# Side-chain changes in a minibinder against a DUF2591 domain-containing protein

Target, a DUF2591 domain-containing protein (possibly one domain of it): MSMIESVEVRINDLSGRALDWAVAEADGLMPYPFKGEFLVLDGKTNAPLPKFSTDWAQGGPLRDNYDVGIEPGVPDGIPYAYVPGRDLDGSRGETALIALCRAIVSAKFGGFVKVPAVLVGGVV

Starting design, a 65-residue minibinder: SRKAKVLKKVKKKARKRAKGSPKPNAGRILKYYEDAADTLLELVPEEYADLAQEALEFMIDWHFS

Here is the predicted structure of the unmutated complex.
């Protein structure tokens, strides 16, 4: 009950587990809290909420699934990503993987997404 | 079984929330939720039925908020 508060966050402010939650929703998974952790339902299986934005092995396949274009930095060396044909502005991130994740979420939800408030702020 | 009791209870709650929802897609949300409830309760062992109920009630509030 205490984890049902939501906050609407700009895509470019999403990071960490909030970004991973938003990617799961964009990808059609059903994220949910369970036993003090976050899980996803994916058809007939459940699994830990993937670390899409911090683990290349888990987030990297999204590049091919969504045909994401990735640039290592323009002109400031800040990574940039975009989904072709969806959004000419794209998304930036501290890493290419963060930019990739933000671009996918932006393509699905636009400039804002609702996430559980407990995932925002990162430390606790 | 405990899982069967949980499933009946959470579906009843979800149907009440969908009926009171102003959202035009409340019926589609309800169908999506009921499928997820069936799946989750099939997957978890009986000993986790109460924790699964907490997760399913979170999803009701999440989708109908």
């Amino acid at each position: 009950m205490s984890m049902i508060e939501s906050v609407e966050v700009r895509i470019n402010d999403l990071s960490g587990r909030a970004l991973d939650w938003a990617v799961a929703e964009a990808d059609g998974l059903m994220p949910y809290p369970f036993k003090g952790e976050f899980l996803v339902l994916d058809g007939k299986t459940n699994a830990p909420l993937p670390k899409f934005s911090t683990d290349w092995a888990q987030g990297g396949p999204l590049r091919d699934n969504y045909d994401v274009g990735i640039e290592p930095g323009v002109p400031d060396g800040i990574p940039y990503a975009y989904v072709p044909g969806r959004d000419l502005d794209g998304s930036r991130g501290e890493t290419a993987l963060i930019a990739l994740c933000r671009a996918i979420v932006s393509a699905k939800f636009g400039g804002f997404v609702k996430v559980p408030a407990v995932l925002v702020g990162g430390v606790v | 079984s405990r899982k069967a009791k949980v499933l009946k209870k959470v579906k009843k709650k979800a149907r009440k929330r969908a009926k009171g929802s102003p959202k035009p897609n409340a019926g589609r949300i309800l169908k999506y939720y009921e499928d997820a409830a069936d799946t989750l309760l099939e997957l978890v062992p009986e000993e986790y039925a109460d924790l699964a109920q907490e997760a399913l009630e979170f999803m009701i509030d999440w989708h109908f908020s």

The site ran across target strand residues Met30 to Phe34. On one side lay target Ile4, Ser6, Trp21, Glu25 and Lys114 to Pro116, and on the other Lys35 and the stretch from Leu41 to Asn46. The binder met this surface mainly with its second and third helices and the loop between them. All structures and binding outcomes were computed by a structure prediction model, and none was measured.

## The strand face and its flanking loops

The first mutant had isoleucine in place of Val44, a binder loop residue that grazed target Phe34. Relative to the starting design, it was predicted to be an equivalent binder and was not kept. Ile44 made no lasting target contact, so its extra carbon apparently went unused.

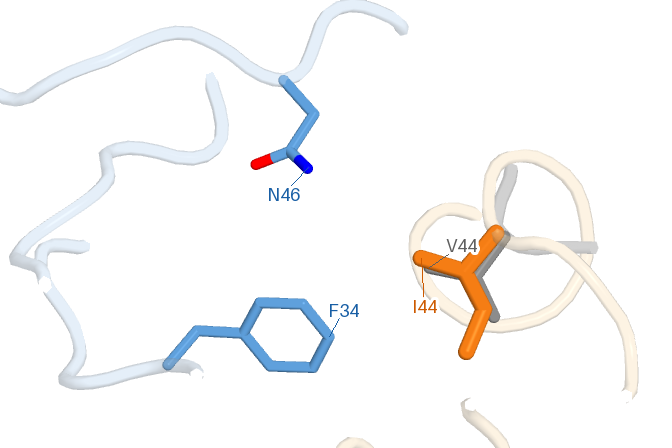
Isoleucine (orange) in place of binder Val44 (gray), with target Phe34 and Asn46 in blue. These views use one predicted model apiece and draw its polar contacts as dashes; a bond that most other predictions lack is treated as absent in the text.

Isoleucine was next put in place of Ala52, which sat in binder helix 3 and only brushed target Phe34. The change made predicted binding weaker. The mutant could not be placed reliably on the target, perhaps because a branched side chain needed more room than this position offered.

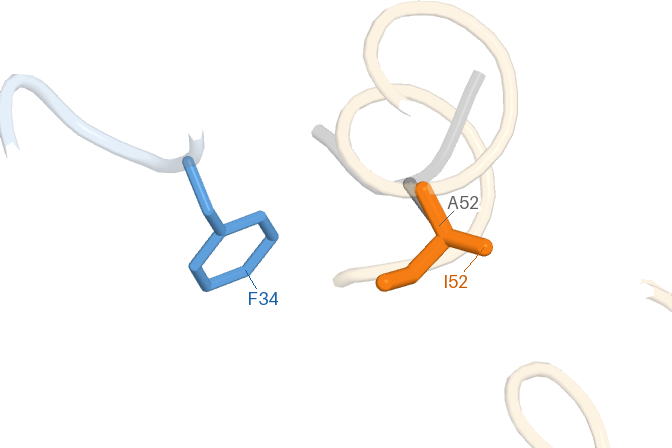
Isoleucine in place of binder Ala52, with target Phe34.

Another mutant had leucine in place of Met59, a helix 3 residue lying against target Met30 and Tyr32. With this change, the binder was expected to bind about as tightly, and the starting design was retained. Leu59 met the same residues, suggesting that either medium-sized hydrophobic side chain served.

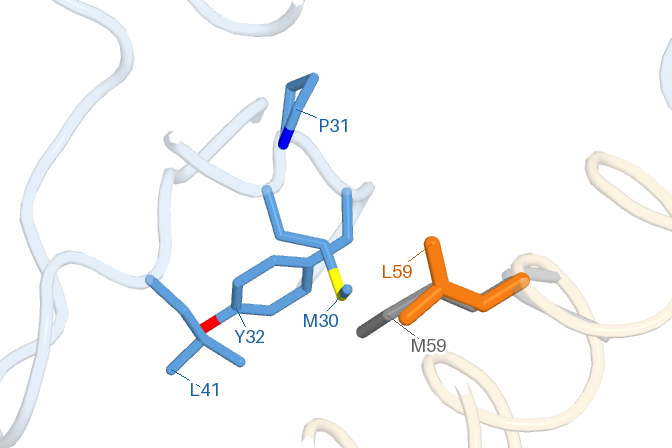
Leucine in place of binder Met59, with target Met30, Pro31, Tyr32 and Leu41.

Binder Leu51, early in helix 3, rested against target Phe34 and Lys35. Aspartate was modeled in its place and appeared to enhance binding greatly, giving the best design so far. Asp51 kept both contacts without forming a salt bridge, although its negative charge may have complemented the nearby lysine.

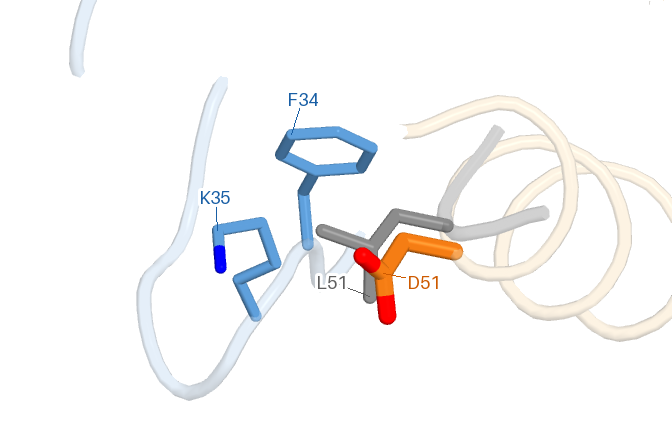
Aspartate in place of binder Leu51, with target Phe34 and Lys35.

With Asp51 carried forward, arginine was put in place of Leu43, a helix 2 residue touching target Thr45 and Asn46. The prediction was a large impairment. No dependable bound arrangement emerged, and a long, positively charged side chain may have fitted poorly beside a segment containing target Lys44.

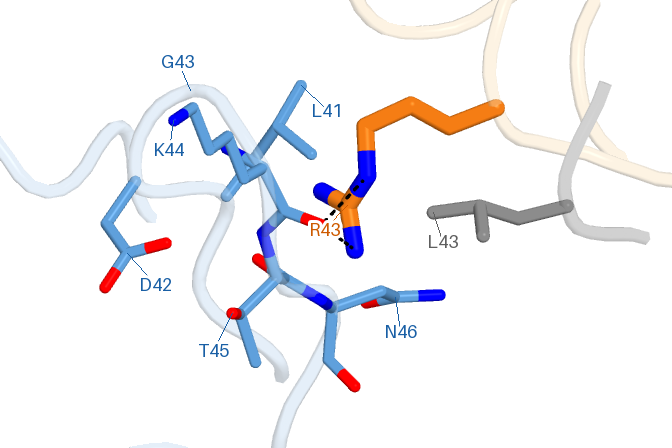
Arginine in place of binder Leu43, with target Leu41 through Asn46.

The next mutant had asparagine in place of binder Asp51, which contacted target Phe34 and Lys35. Relative to the best design so far, it was predicted to be a far poorer binder. Asn51 touched the same residues, while binder Asp61 lost contact with target Ile4. Because asparagine is similar in shape to aspartate but neutral, the comparison pointed to charge as the useful property here.

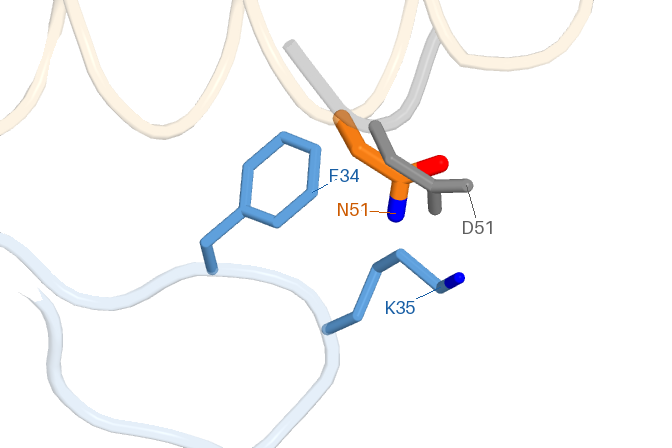
Asparagine in place of binder Asp51, with target Phe34 and Lys35.

## The patch around target Trp21

Asparagine was then put in place of Trp62 in helix 3. The tryptophan lay against target Ile4, Ser6, Trp21 and Lys114 to Pro116, and hydrogen-bonded to Glu25 and, through a backbone interaction, to Lys114. The change made computed binding weaker. Asn62 hydrogen-bonded to target Ser6 and Glu25, but the packing disappeared, as did the contact between binder Asp61 and target Ile4. Polar bonds seemingly could not replace the broad indole surface.

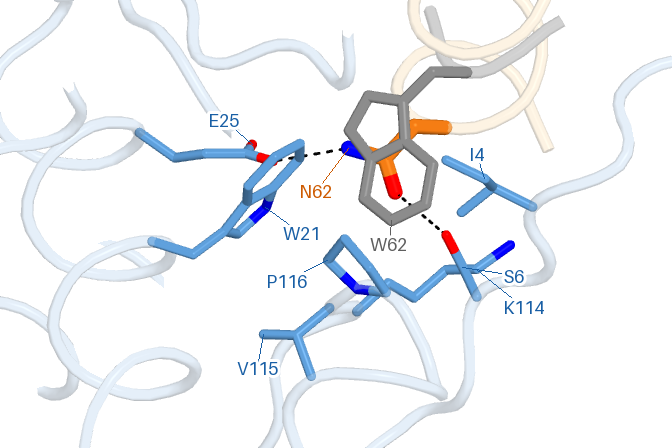
Asparagine in place of binder Trp62, with target Ile4, Ser6, Trp21, Glu25 and Lys114 to Pro116.

One mutant combined methionine in place of binder Val44, asparagine in place of Asp51, histidine in place of Phe58 and threonine in place of Asp61. On the target, the first had touched Phe34, the second Phe34 and Lys35, the third Ile4, Trp21 and Pro33, and the fourth Ile4. With these changes, the binder was expected to bind far less tightly. Its position on the target became uncertain. Asn51 had been damaging alone, but the share of each change could not be separated.

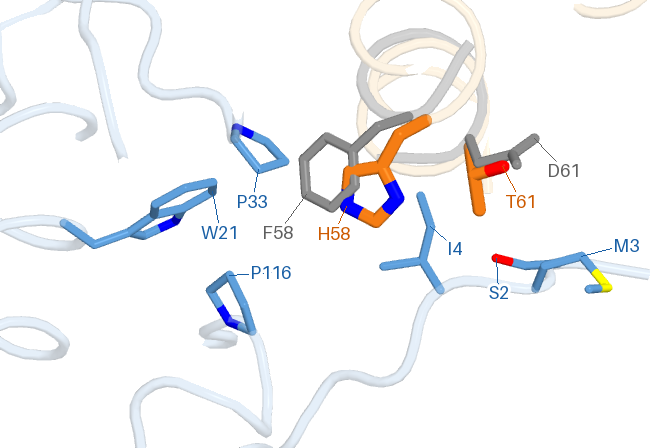
Histidine and threonine in place of binder Phe58 and Asp61, laid onto the earlier design's pose, with target Ile4, Trp21, Pro33 and Pro116.

Leucine was modeled alone in place of Phe58, the helix 3 residue set against target Ile4, Trp21 and Pro33. It appeared to impair binding severely. No well-defined complex was obtained, but the result suggested that hydrophobicity was insufficient and that a flat ring better suited the target's tryptophan and proline.

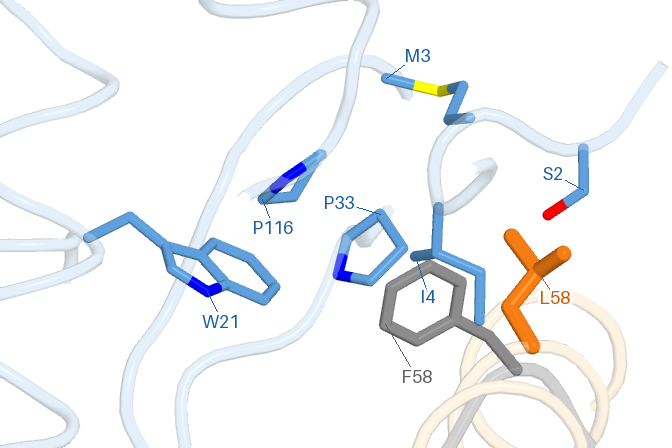
Leucine in place of binder Phe58, with target Met3, Ile4, Trp21, Pro33 and Pro116.

Alanine was also put in place of binder Phe58, facing the same target residues. The computed outcome was a large impairment. The binder again lacked a reliable placement, plausibly because a methyl group could not cover the nonpolar patch.

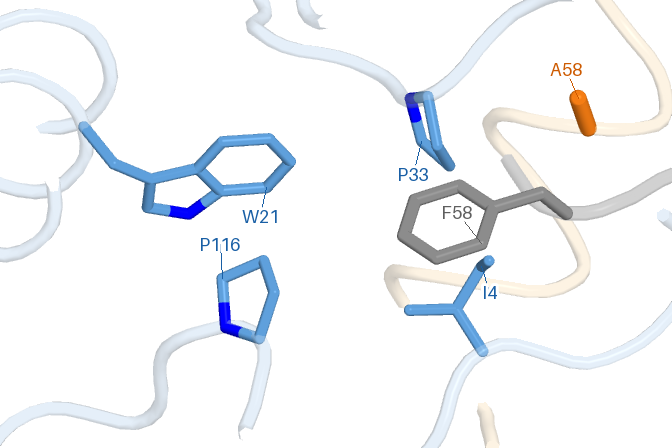
Alanine in place of binder Phe58, with target Ile4, Trp21, Pro33 and Pro116.

## Around target Asn46, Lys35 and Lys114

Tryptophan was put in place of binder Leu43, which touched target Thr45 and Asn46. Relative to the best design so far, this was predicted to make a poorer binder. Trp43 kept only Asn46, and binder Ala36 lost target Met30. Meanwhile, binder Asp51 gained a salt bridge to target Lys35, and binder Phe58 reached target Tyr32. The bulky ring may have shifted the binder at a cost that those gains did not offset.

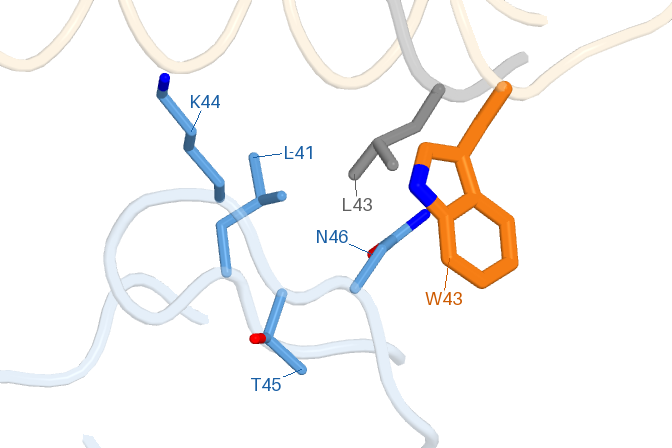
Tryptophan in place of binder Leu43, with target Leu41, Lys44, Thr45 and Asn46.

The next mutant had serine in place of binder Ala36, tyrosine in place of Leu43, leucine in place of Ala55 and alanine in place of Asp61. Their target partners had been, respectively, Met30, the Thr45–Asn46 pair, Tyr32 and Ile4. Together the changes made predicted binding much weaker. The bound arrangement was unresolved, and although crowding by larger side chains was plausible, no single change could be blamed.

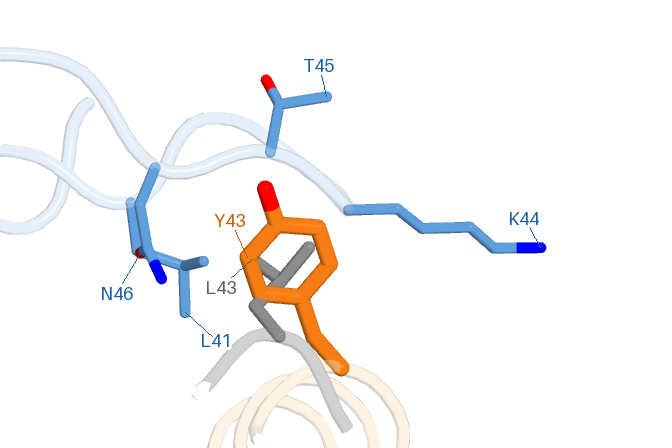
Tyrosine in place of binder Leu43, with target Leu41, Lys44, Thr45 and Asn46.

In the binder loop, tryptophan was put in place of Tyr48, which leaned on target Lys35. With this change, the binder was expected to bind less tightly. Trp48 touched both target Phe34 and Lys35, and binder Asp51 formed a salt bridge to that lysine. However, binder Leu43 lost target Thr45, binder Asp61 lost target Ile4, and binder Trp62 lost its backbone hydrogen bond with target Lys114. Accommodating the larger ring may have disturbed the rest of the interface.

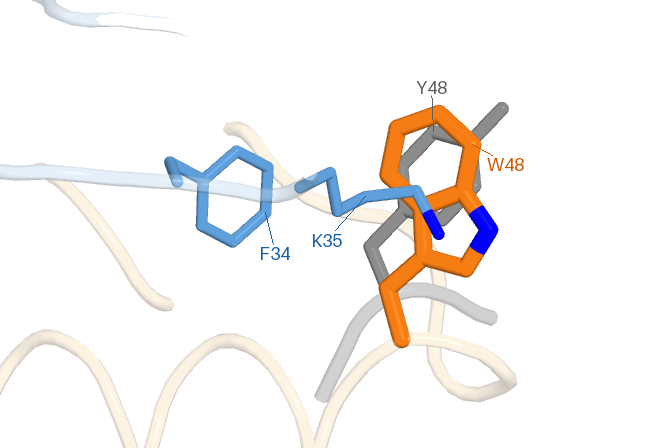
Tryptophan in place of binder Tyr48, with target Phe34 and Lys35.

The binder's terminal Ser65 hydrogen-bonded to target Lys114. Tyrosine was modeled in its place and appeared to impair binding greatly. Tyr65 only skimmed the lysine, which also lost its backbone hydrogen bond with binder Trp62. A small polar residue probably let this end of the binder sit closer.

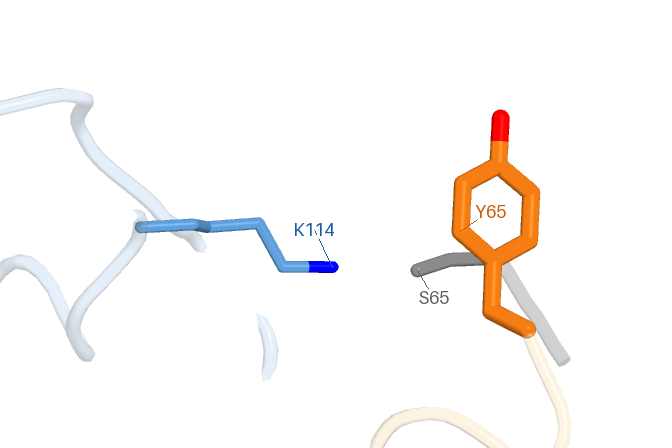
Tyrosine in place of binder Ser65, with target Lys114.

Aspartate was then put in place of binder Tyr48, the loop residue against target Lys35. The prediction was an improvement, and this became the best design so far. Asp48 contacted target Phe34 and Lys35 and formed a salt bridge with the latter. As at binder position 51, negative charge seemed to suit the surroundings of this lysine.

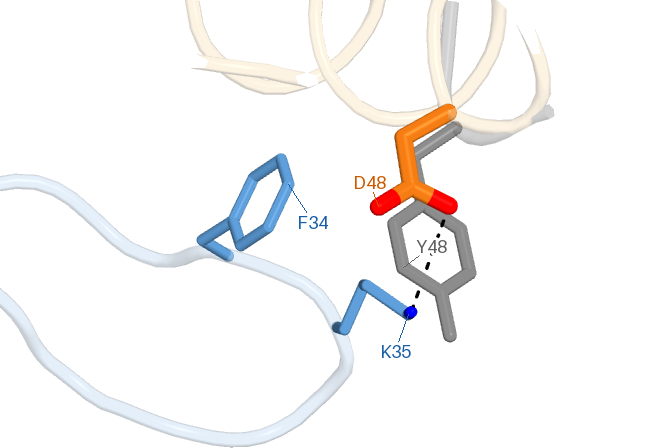
Aspartate in place of binder Tyr48, with target Phe34 and Lys35.

## Target Met30 and the surrounding face

With Asp48 and Asp51 retained, leucine was put in place of Tyr33, a helix 2 residue without persistent target contact. Relative to the best design so far, the mutant was predicted to be a better binder and was carried forward. Leu33 made only marginal contact with target Met30, too little to explain the gain.

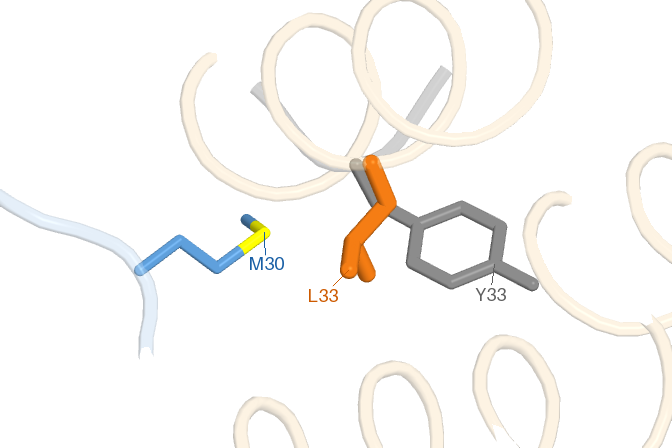
Leucine in place of binder Tyr33, with target Met30.

Another mutant combined arginine in place of binder Tyr32, threonine in place of Val44, aspartate in place of Pro45 and leucine in place of Met59. Binder Tyr32, in helix 2, had touched target Met30, and binder Met59 had touched target Met30 and Tyr32. In the binder loop, Val44 had rested on target Phe34, while Pro45 had no regular partner. The changes made predicted binding stronger, and all four were kept.

Binder Arg32 still lay against target Met30 and added a hydrogen bond to the backbone of target Gly28. Binder Thr44 grazed target Phe34, Asp45 remained unengaged, Leu59 preserved the methionine's contacts, and Phe58 gained contact with target Tyr32. The new hydrogen bond may have helped, but the gain belonged to the set, since only Leu59 had been tested alone, with a neutral result.

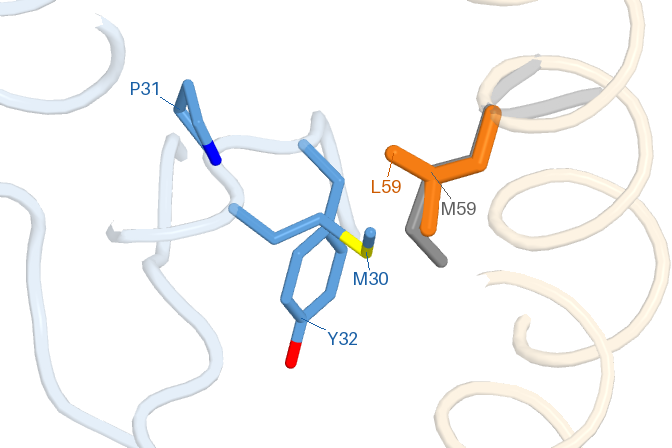
Leucine in place of binder Met59, with target Met30, Pro31 and Tyr32.

A further mutant had leucine in place of binder Ala36, glutamate in place of Asp48, lysine in place of Glu54 and methionine in place of Phe58. Ala36 had brushed target Met30 and Leu41, Asp48 had paired with target Lys35, Glu54 in helix 3 had no stable contact, and Phe58 had covered target Ile4, Trp21, Tyr32 and Pro33. With these changes, the binder was expected to bind far less tightly.

Binder Leu36 packed against target Met30 and Leu41, binder Leu33 settled against Met30, Glu48 kept the salt bridge, and Lys54 found no steady partner. However, binder Met58 lacked the contact with target Trp21, binder Ala55 lost target Tyr32, and binder Trp62 lost its hydrogen bond to target Glu25. Loss of the ring at position 58 was a likely contributor, given the earlier mutants there, but it was not isolated.

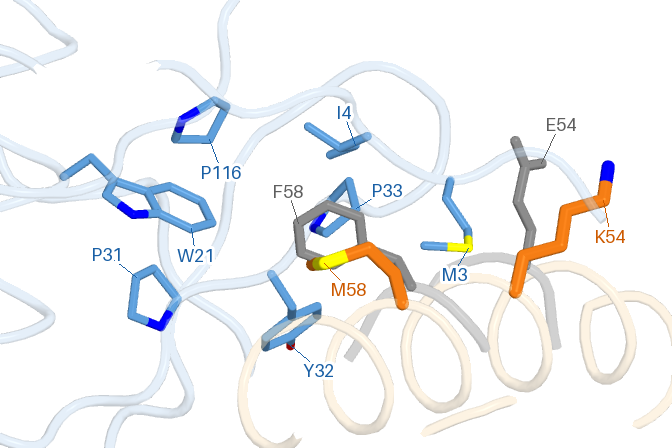
Methionine and lysine in place of binder Phe58 and Glu54, with target Ile4, Trp21, Tyr32 and Pro33.

## The interface as a whole

The best design overall carried Arg32, Leu33, Thr44, Asp45, Asp48, Asp51 and Leu59. It was predicted to bind far better than the starting design, and its interface was modeled with confidence.

Final design: SRKAKVLKKVKKKARKRAKGSPKPNAGRILKRLEDAADTLLELTDEEDADDAQEALEFLIDWHFS

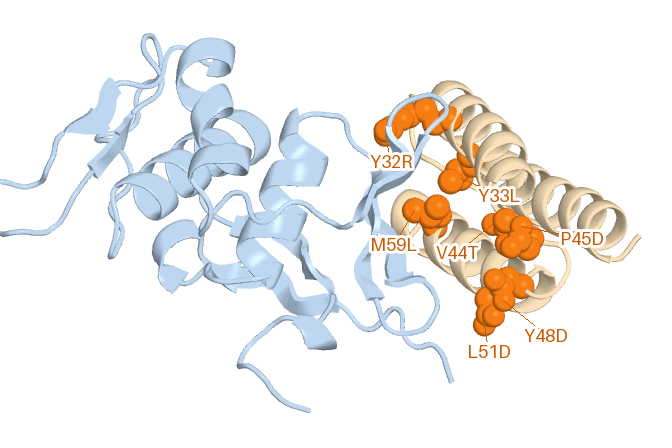
The final complex, with the target in pale blue, the binder in pale orange and side chains that differ from the start as orange spheres.

The predictions favored two aromatic anchors on the binder, Phe58 and Trp62, over the patch around target Trp21, and two aspartates, at binder positions 48 and 51, beside target Lys35. At the edges, they favored binder Leu43 against target Thr45 and Asn46, and the small, polar Ser65 at target Lys114. Over target Met30, binder position 59 accepted methionine or leucine, position 33 did better with leucine than tyrosine, and Arg32 was supported only as part of a combination. Binder Thr39, Leu40 and Ala55 completed the packing but were not varied individually.

The predictions disfavored replacing either anchor with a nonaromatic residue, removing the charge at binder position 51, and introducing the bulkier side chains tried at positions 43, 48, 52 and 65. Extra local contacts did not ensure better predicted binding when others were lost across the interface.